# Designing a minibinder against a bacterial cupin protein

A phenylalanine closes the chain of the target, a bacterial cupin type-2 domain-containing protein, and several side chains of a 63-residue minibinder gather around its ring. All structures and outcomes here are computed: a model judges each design, and nothing is measured in an assay.

Target sequence: MPVQTYHTAAVEIIAPGVTRRLVYTPHLMTVIIDFANGPQTEPNPMHAHPHEQTCYVAAGEVLFFLEGEEPARLQAGDVFYVPSNQKHSIQLLTESVRLVDSFTPIREDFLPKF

Starting binder: GSVREFKVTVYDYDKDEEFEVGRYTLEPGEELDDAYIERVKKRVKKSISGYAPNVEVTVEEVK

Folding the sequences together gives this model.
Amino acid sequence: MPVQTYHTAAVEIIAPGVTRRLVYTPHLMTVIIDFANGPQTEPNPMHAHPHEQTCYVAAGEVLFFLEGEEPARLQAGDVFYVPSNQKHSIQLLTESVRLVDSFTPIREDFLPKF
Amino acid sequence: GSVREFKVTVYDYDKDEEFEVGRYTLEPGEELDDAYIERVKKRVKKSISGYAPNVEVTVEEVK
């Protein structure tokens, strides 16, 4: 059965209080990021990647920054997207946030393959 | 044979924080030599750069 349960998924810690879980097929990747290190007083660093991205805010609130756009305040239930190579970041507005990202092509830099 | 593991630790210069990213298995035929370690460091740095752009990565075999 092609399922991954949250509690049995392999986990990477990407910062204190921040975990990353993922599942993928050849062209699609879903990433769950749980933040427990908010609220933040400043946004995370701006970054870009060639992968197209969508994101669902599953819990908590964030400010979303996209190059060339005014910041947007988003909460649970809201979505955003990031076009290829556009600089973006988020700022946590609540103690806890869960984001569900989707990428195509897959983020090979997230895979534990060396 | 027994399973060989290595762990990856990151030190964040901006936040003055240290954390263990994860533990990984060496596949049959893989050795934790200098070339392998550099690939791991490069991949991990890239994979977290959206959160921590200014880091030092350490790779160590788990005894």

The binder's first helix lies against the target's tail, including Asp109, Phe110 and the terminal Phe114. Its second strand runs beside the target stretch from Glu12 to Pro16. Each step makes substitutions in the current lead, the best binder so far, and is compared with it.

## 1. Positions 24 and 43

Problem: What happens on changing tyrosine 24 to leucine and arginine 43 to tyrosine?

Solution: The pair is predicted to weaken binding greatly, and the model cannot place the binder reliably. In the starting binder, strand residue Tyr24 hydrogen-bonds to target Glu12, and helix residue Arg43 to the tail's backbone. Leucine cannot make the first bond, though either substitution could be responsible.

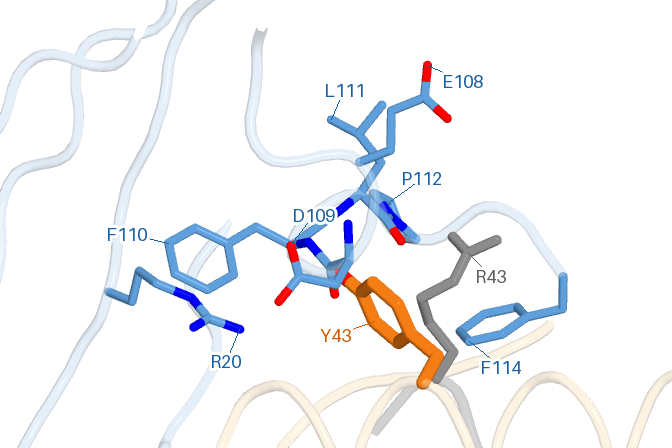
Arginine 43 to tyrosine, overlaid on the earlier pose near target Asp109 and Phe114, with the old side chain gray, the new one orange and target residues blue. Throughout, dashed lines are the polar contacts of just the one model drawn; some don't hold up in repeat predictions, and the text doesn't count them.

## 2. Positions 40 and 43

Problem: How does the binder fare with valine 40 to tryptophan and arginine 43 to tyrosine?

Solution: It is predicted to bind far more weakly. Both original helix residues touch target Phe114, so two bulky rings might crowd it, but no trustworthy pose emerges to check this.

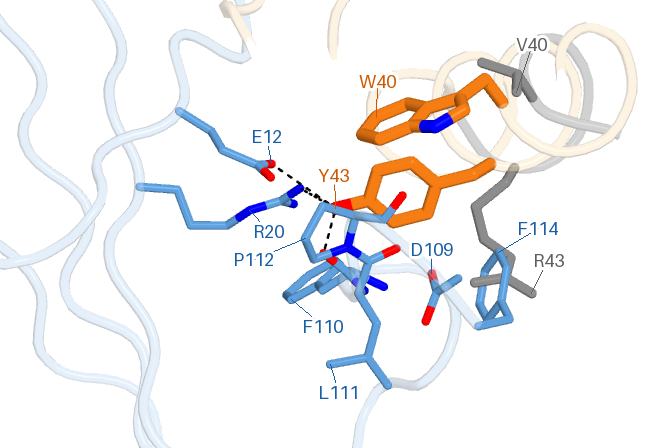
Valine 40 to tryptophan and arginine 43 to tyrosine, with target Glu12, Phe110 and Phe114.

## 3. Positions 15 and 21

Problem: What follows from lysine 15 to asparagine and valine 21 to phenylalanine?

Solution: The result is computed to be strongly unfavorable. Binder loop position 15 has no lasting target contact either way. Phe21, like the valine, touches target Glu12 and pairs with the Ile13 backbone. Binder Ser47 trades packing against the tail for a hydrogen bond, which hardly explains so large a drop.

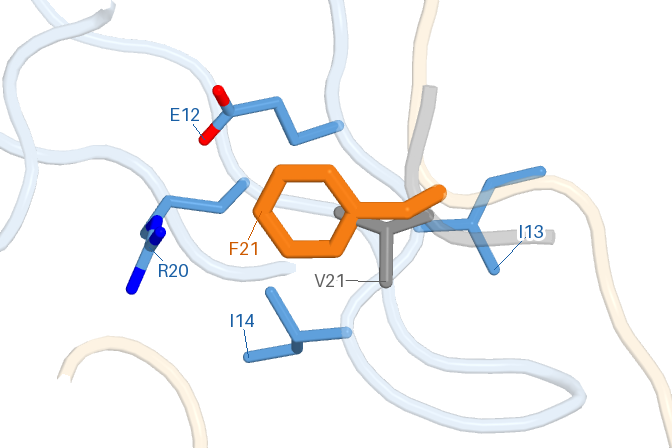
Valine 21 to phenylalanine beside target Glu12 and Ile13.

## 4. Positions 19 and 40

Problem: What is the effect of phenylalanine 19 to tryptophan and valine 40 to alanine?

Solution: Together they are predicted to strengthen binding, and this becomes the current lead. Trp19, on the second strand, still covers target Ile13 through Pro16 and adds a hydrogen bond to the Ile13 backbone. Tryptophan has a ring NH to donate, which phenylalanine lacks. The smaller Ala40 still touches target Phe114. The new bond plausibly helps, but neither substitution is tested alone.

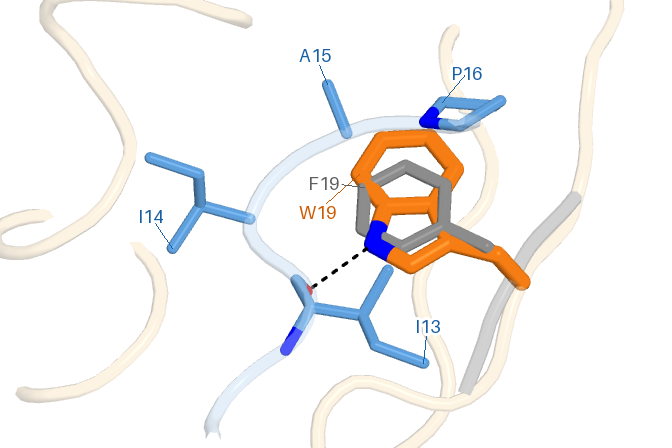
Phenylalanine 19 to tryptophan beside target Ile13 through Pro16.

## 5. Positions 24 and 39

Problem: What comes of tyrosine 24 to valine with arginine 39 to methionine?

Solution: This is predicted to be very harmful. Val24 touches only target Phe114, giving up Pro112 and the hydrogen bond to Glu12. On the helix, Met39 loses the arginine's bond to the Phe114 backbone. A positive charge should suit the carboxylate at a chain end, so both polar losses may matter.

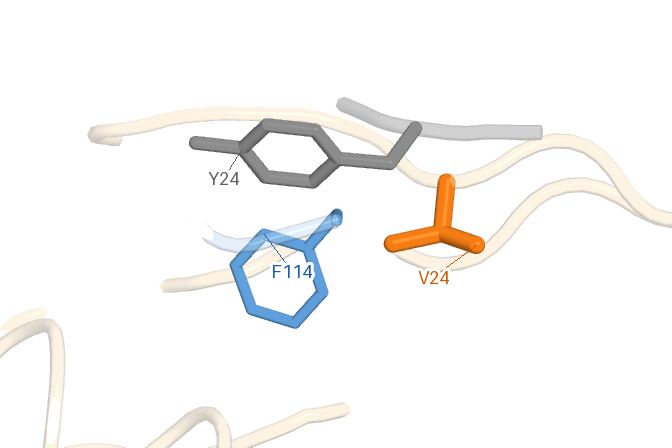
Tyrosine 24 to valine near target Phe114, with the old binder overlaid on the new pose.

## 6. Positions 20 and 44

Problem: How do glutamate 20 to tyrosine and valine 44 to phenylalanine affect the design?

Solution: Much weaker binding is predicted. Binder strand position 20 only grazes target Ile13 either way. Helix residue Val44 rests against target Phe114, whereas Phe44 merely brushes it, and binder Tyr24 loses that contact. The larger ring may disturb the fit around the tail.

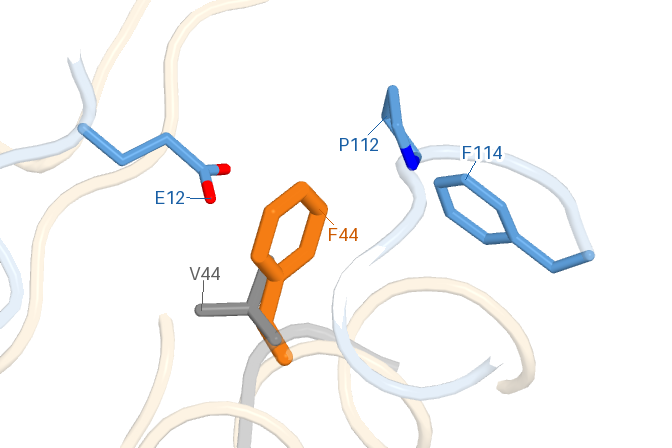
Valine 44 to phenylalanine with target Glu12, Pro112 and Phe114.

## 7. Positions 43 and 50

Problem: What about arginine 43 to phenylalanine and glycine 50 to serine?

Solution: The combination is computed to be highly unfavorable. Phe43 lies against target Phe110, Leu111, Pro112 and Phe114 but cannot replace the arginine's hydrogen bond to the Lys113 backbone. Binder Arg39 also loses its bond to the tail. Packing may not make up for these bonds, although Ser50, in a loop at the interface's fringe, could contribute.

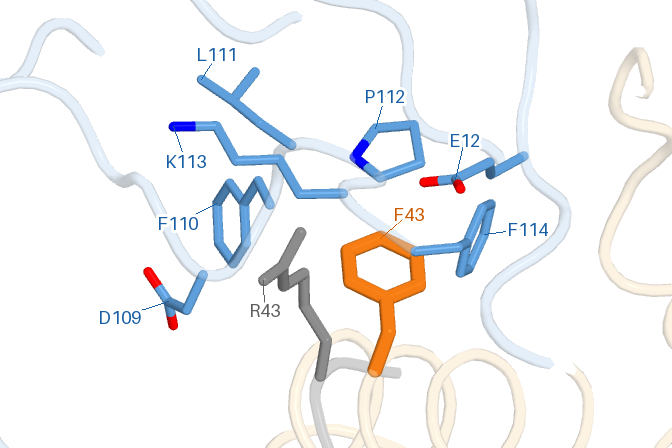
Arginine 43 to phenylalanine beside target Asp109 through Phe114.

## 8. Positions 24 and 43

Problem: Where do tyrosine 24 to tryptophan and arginine 43 to tyrosine leave the binder?

Solution: It is predicted to bind more weakly. Trp24 keeps the tyrosine's packing but not its hydrogen bond to target Glu12. Tyr43 bonds to Glu12 and the Phe110 backbone while lying along the tail. These gains apparently fail to offset the losses, which include binder Arg39's bond to target Phe114.

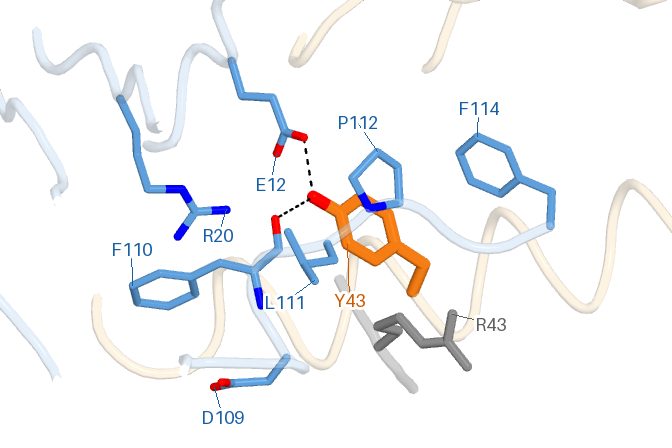
Arginine 43 to tyrosine with target Glu12, Phe110 and Phe114.

## 9. Positions 6 and 21

Problem: What results from phenylalanine 6 to tyrosine and valine 21 to glutamate?

Solution: They are predicted to weaken binding severely, leaving no dependable pose. Phe6, on the binder's first strand, touches target Phe114, and Val21 touches target Glu12. A glutamate there could repel Glu12, though the added hydroxyl at position 6 may also be unwelcome.

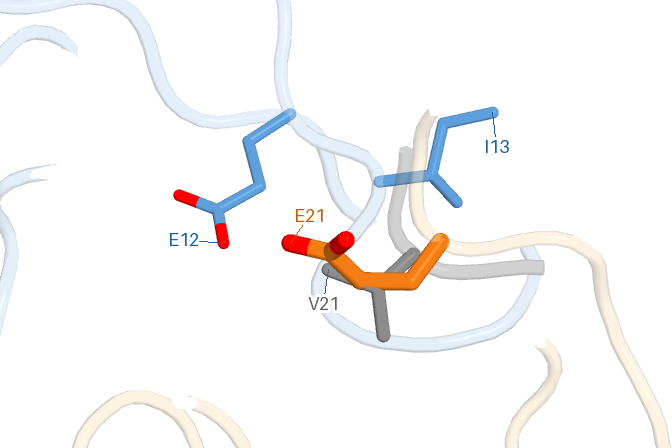
Valine 21 to glutamate near target Glu12 and Ile13.

## 10. Positions 19 and 24

Problem: What do tryptophan 19 to tyrosine and tyrosine 24 to phenylalanine do?

Solution: These swaps are predicted to be very harmful. Tyr19 bonds to the backbone of target Ile14 instead of Ile13. Phe24, lacking a hydroxyl, loses target Glu12 and Pro112. Binder Val21 no longer pairs with the Ile13 backbone, suggesting that the strand has slipped.

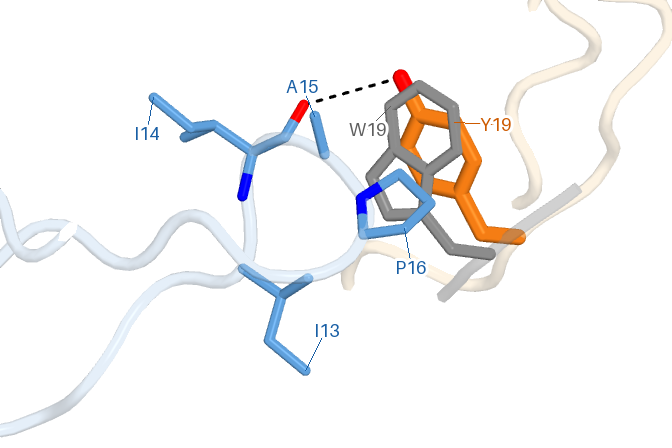
Tryptophan 19 to tyrosine beside target Ile13 through Pro16.

## 11. Positions 40 and 44

Problem: How does the design respond to alanine 40 to tyrosine and valine 44 to leucine?

Solution: Predicted binding weakens sharply. Tyr40 touches target Lys113 as well as Phe114, but Leu44 loses the valine's contact with Phe114. Binder Arg39 and Arg43 lose interactions with that residue too. The added bulk on the helix may displace the tail.

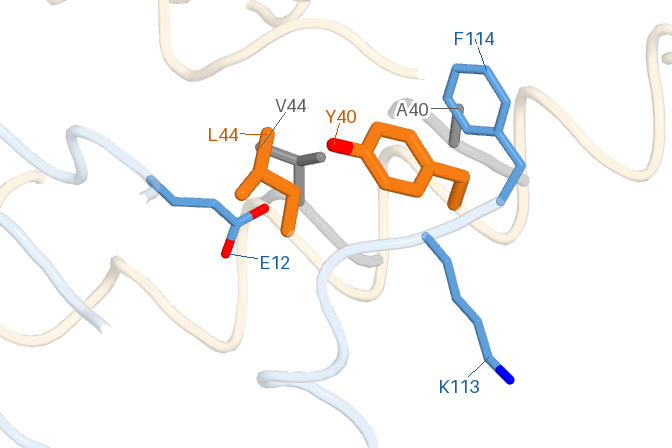
Alanine 40 to tyrosine and valine 44 to leucine, with target Glu12, Lys113 and Phe114.

## 12. Positions 43 and 53

Problem: What happens with arginine 43 to histidine and proline 53 to histidine?

Solution: This variant is predicted to bind more tightly and becomes the current lead. His43 gives up target Asp109 and Lys113, but hydrogen-bonds to Glu12 and the Leu111 backbone while packing along the tail. Its compact polar ring thus bridges two target segments. In the binder's loop, His53 loses the proline's contact with target Pro45. The bridge is an appealing explanation, but Tyr43 makes a similar one in step 8, and neither histidine is tested alone.

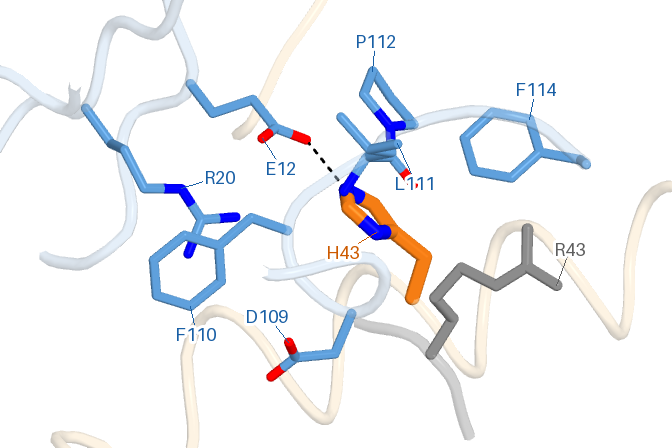
Arginine 43 to histidine with target Glu12, Leu111 and Phe114.

## 13. Positions 20 and 46

Problem: What is the outcome of glutamate 20 to isoleucine and lysine 46 to arginine?

Solution: The pair is predicted to be harmless, with no clear gain, and is not carried forward. Binder position 20 still only skims target Ile13. On the helix, Arg46 touches target Asp109 as the lysine does, keeping a positive charge beside the acid.

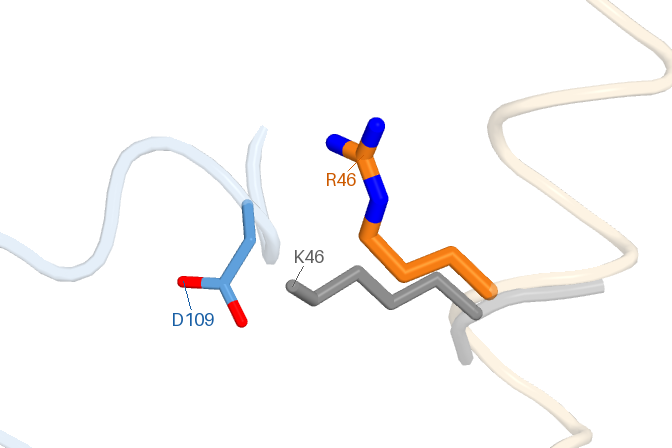
Lysine 46 to arginine beside target Asp109.

## 14. Positions 21 and 24

Problem: How do valine 21 to tyrosine and tyrosine 24 to threonine fare?

Solution: They are computed to be very unfavorable. Tyr21 adds hydrogen bonds to target Glu12 and Arg20, and Thr24 bonds to the Pro112 backbone. However, the binder shifts, and both its positions 24 and 43 lose Glu12. The new bonds seem a poor exchange for that arrangement.

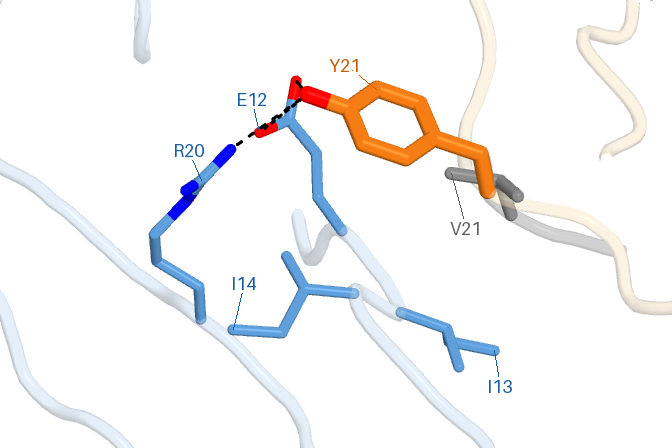
Valine 21 to tyrosine with target Glu12, Ile13 and Arg20.

## 15. Positions 17 and 51

Problem: What follows from glutamate 17 to proline and tyrosine 51 to arginine?

Solution: Binding is predicted to weaken drastically, and the binder's placement becomes uncertain. Binder Glu17 scarcely meets target Pro16, but proline could distort the strand. Arginine replaces a loop ring that covers target Ala15 and Pro16, a nonpolar patch probably ill suited to a charge.

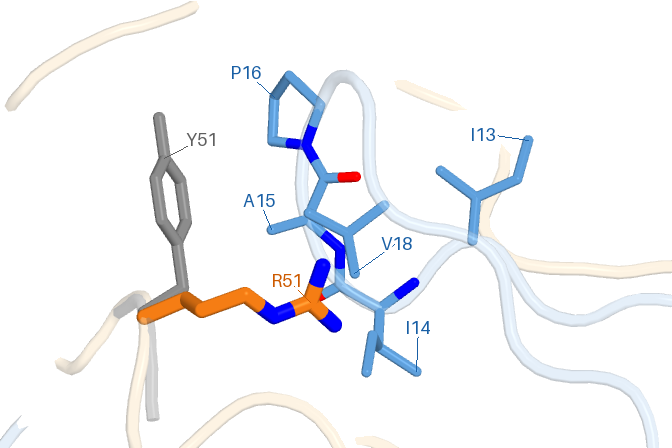
Tyrosine 51 to arginine, overlaid on the earlier pose near target Ala15 and Pro16.

## 16. Positions 21 and 36

Problem: What comes of valine 21 to phenylalanine and tyrosine 36 to phenylalanine?

Solution: The design is predicted to bind much more weakly. Phe21 adds packing against target Glu12 and Ile14, while helix residue Phe36 keeps the tyrosine's contact with target Phe114. Binder His43 loses Glu12, as in step 14, so a ring at position 21 may intrude on this network.

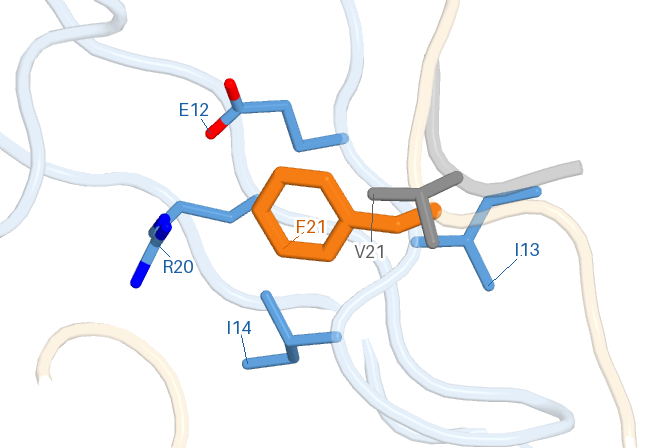
Valine 21 to phenylalanine with target Glu12, Ile13 and Ile14.

## 17. Positions 24 and 46

Problem: What is the effect of tyrosine 24 to phenylalanine and lysine 46 to methionine?

Solution: They are predicted to be highly harmful. Phe24 again loses target Glu12 and Pro112, the pose moves, and binder Trp19 lets go of target Ile13. Met46 still touches target Asp109 but carries no charge. The echo of step 10 suggests that the Tyr24 hydroxyl helps position the binder.

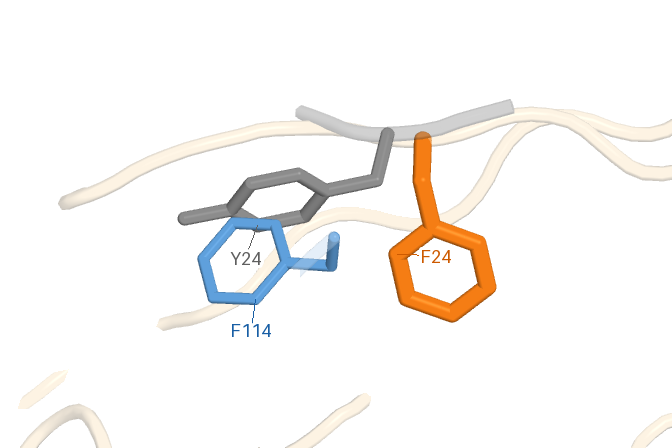
Tyrosine 24 to phenylalanine near target Phe114, with the old binder overlaid on the new pose.

## 18. Positions 6 and 36

Problem: How does the binder take phenylalanine 6 to leucine and tyrosine 36 to phenylalanine?

Solution: The pair is predicted to weaken binding greatly. Leu6 hardly reaches target Phe114, though Phe36 still touches it. The binder settles differently, and its Trp19 and Val21 lose their hydrogen bonds to target Ile13. A change around the tail thus appears to unsettle the strand too.

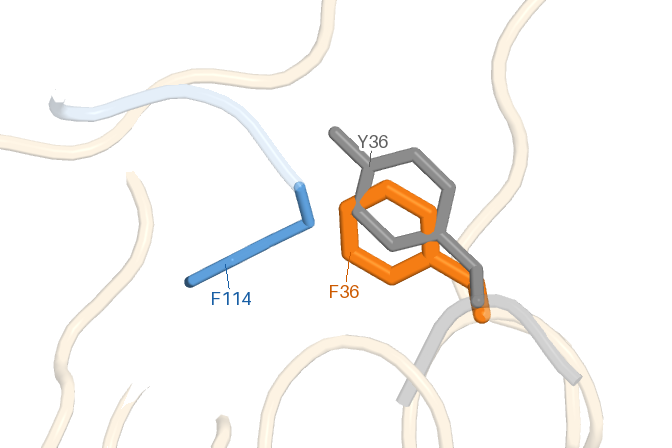
Tyrosine 36 to phenylalanine near target Phe114, with the old binder overlaid on the new pose.

## 19. Positions 24 and 48

Problem: What results from tyrosine 24 to valine and isoleucine 48 to leucine?

Solution: The change is computed to be strongly unfavorable, with no credible pose. Valine cannot supply the tyrosine's hydrogen bond to target Glu12, and leucine reshapes a helix side chain that rests on target Ile14. Their effects cannot be separated.

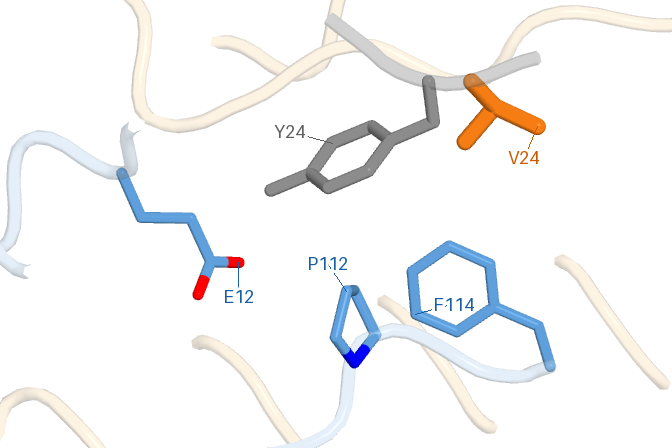
Tyrosine 24 to valine, overlaid on the earlier pose with target Glu12, Pro112 and Phe114.

## What the target wants

The best design comes from step 12. It carries Trp19, Ala40, His43 and His53, has a confidently modelled interface, and is predicted to bind more tightly than the starting binder.

Final binder: GSVREFKVTVYDYDKDEEWEVGRYTLEPGEELDDAYIERAKKHVKKSISGYAHNVEVTVEEVK

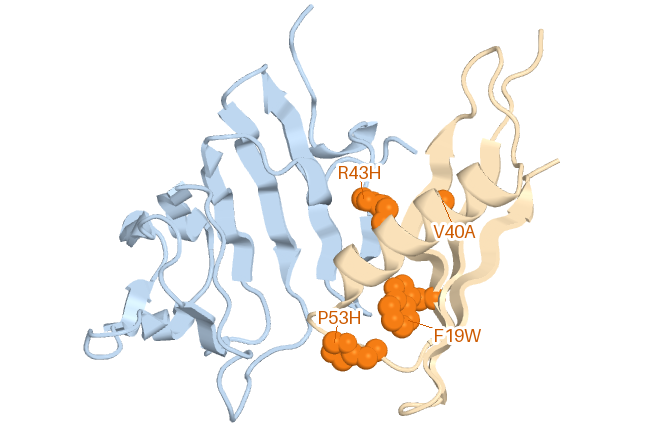
The final complex, with the target pale blue, the binder pale orange and side chains that differ from the start as orange spheres.

Because substitutions come in pairs, preferences at single positions are inferences. The predictions favor enclosing target Phe114 with aromatic rings at binder positions 6, 24 and 36, a small residue at 40, and Arg39 bonding to its backbone. They favor two hydrogen-bond partners for target Glu12, binder Tyr24 and His43, both of which also lie against the tail.

Along target Ile13 through Pro16, the favored binder has Trp19 for packing and a hydrogen bond, a compact Val21 for backbone pairing, and Ile48 and Tyr51 for nonpolar cover. Binder Ser47 bonds to target Arg20, and either lysine or arginine at 46 suits target Asp109.

The predictions argue against replacing binder Tyr24, placing a ring or an acid at 21, or enlarging 40 and 44. New contacts seem to offer little when they disturb the hydrogen bonds that hold the target's strand and tail against the binder.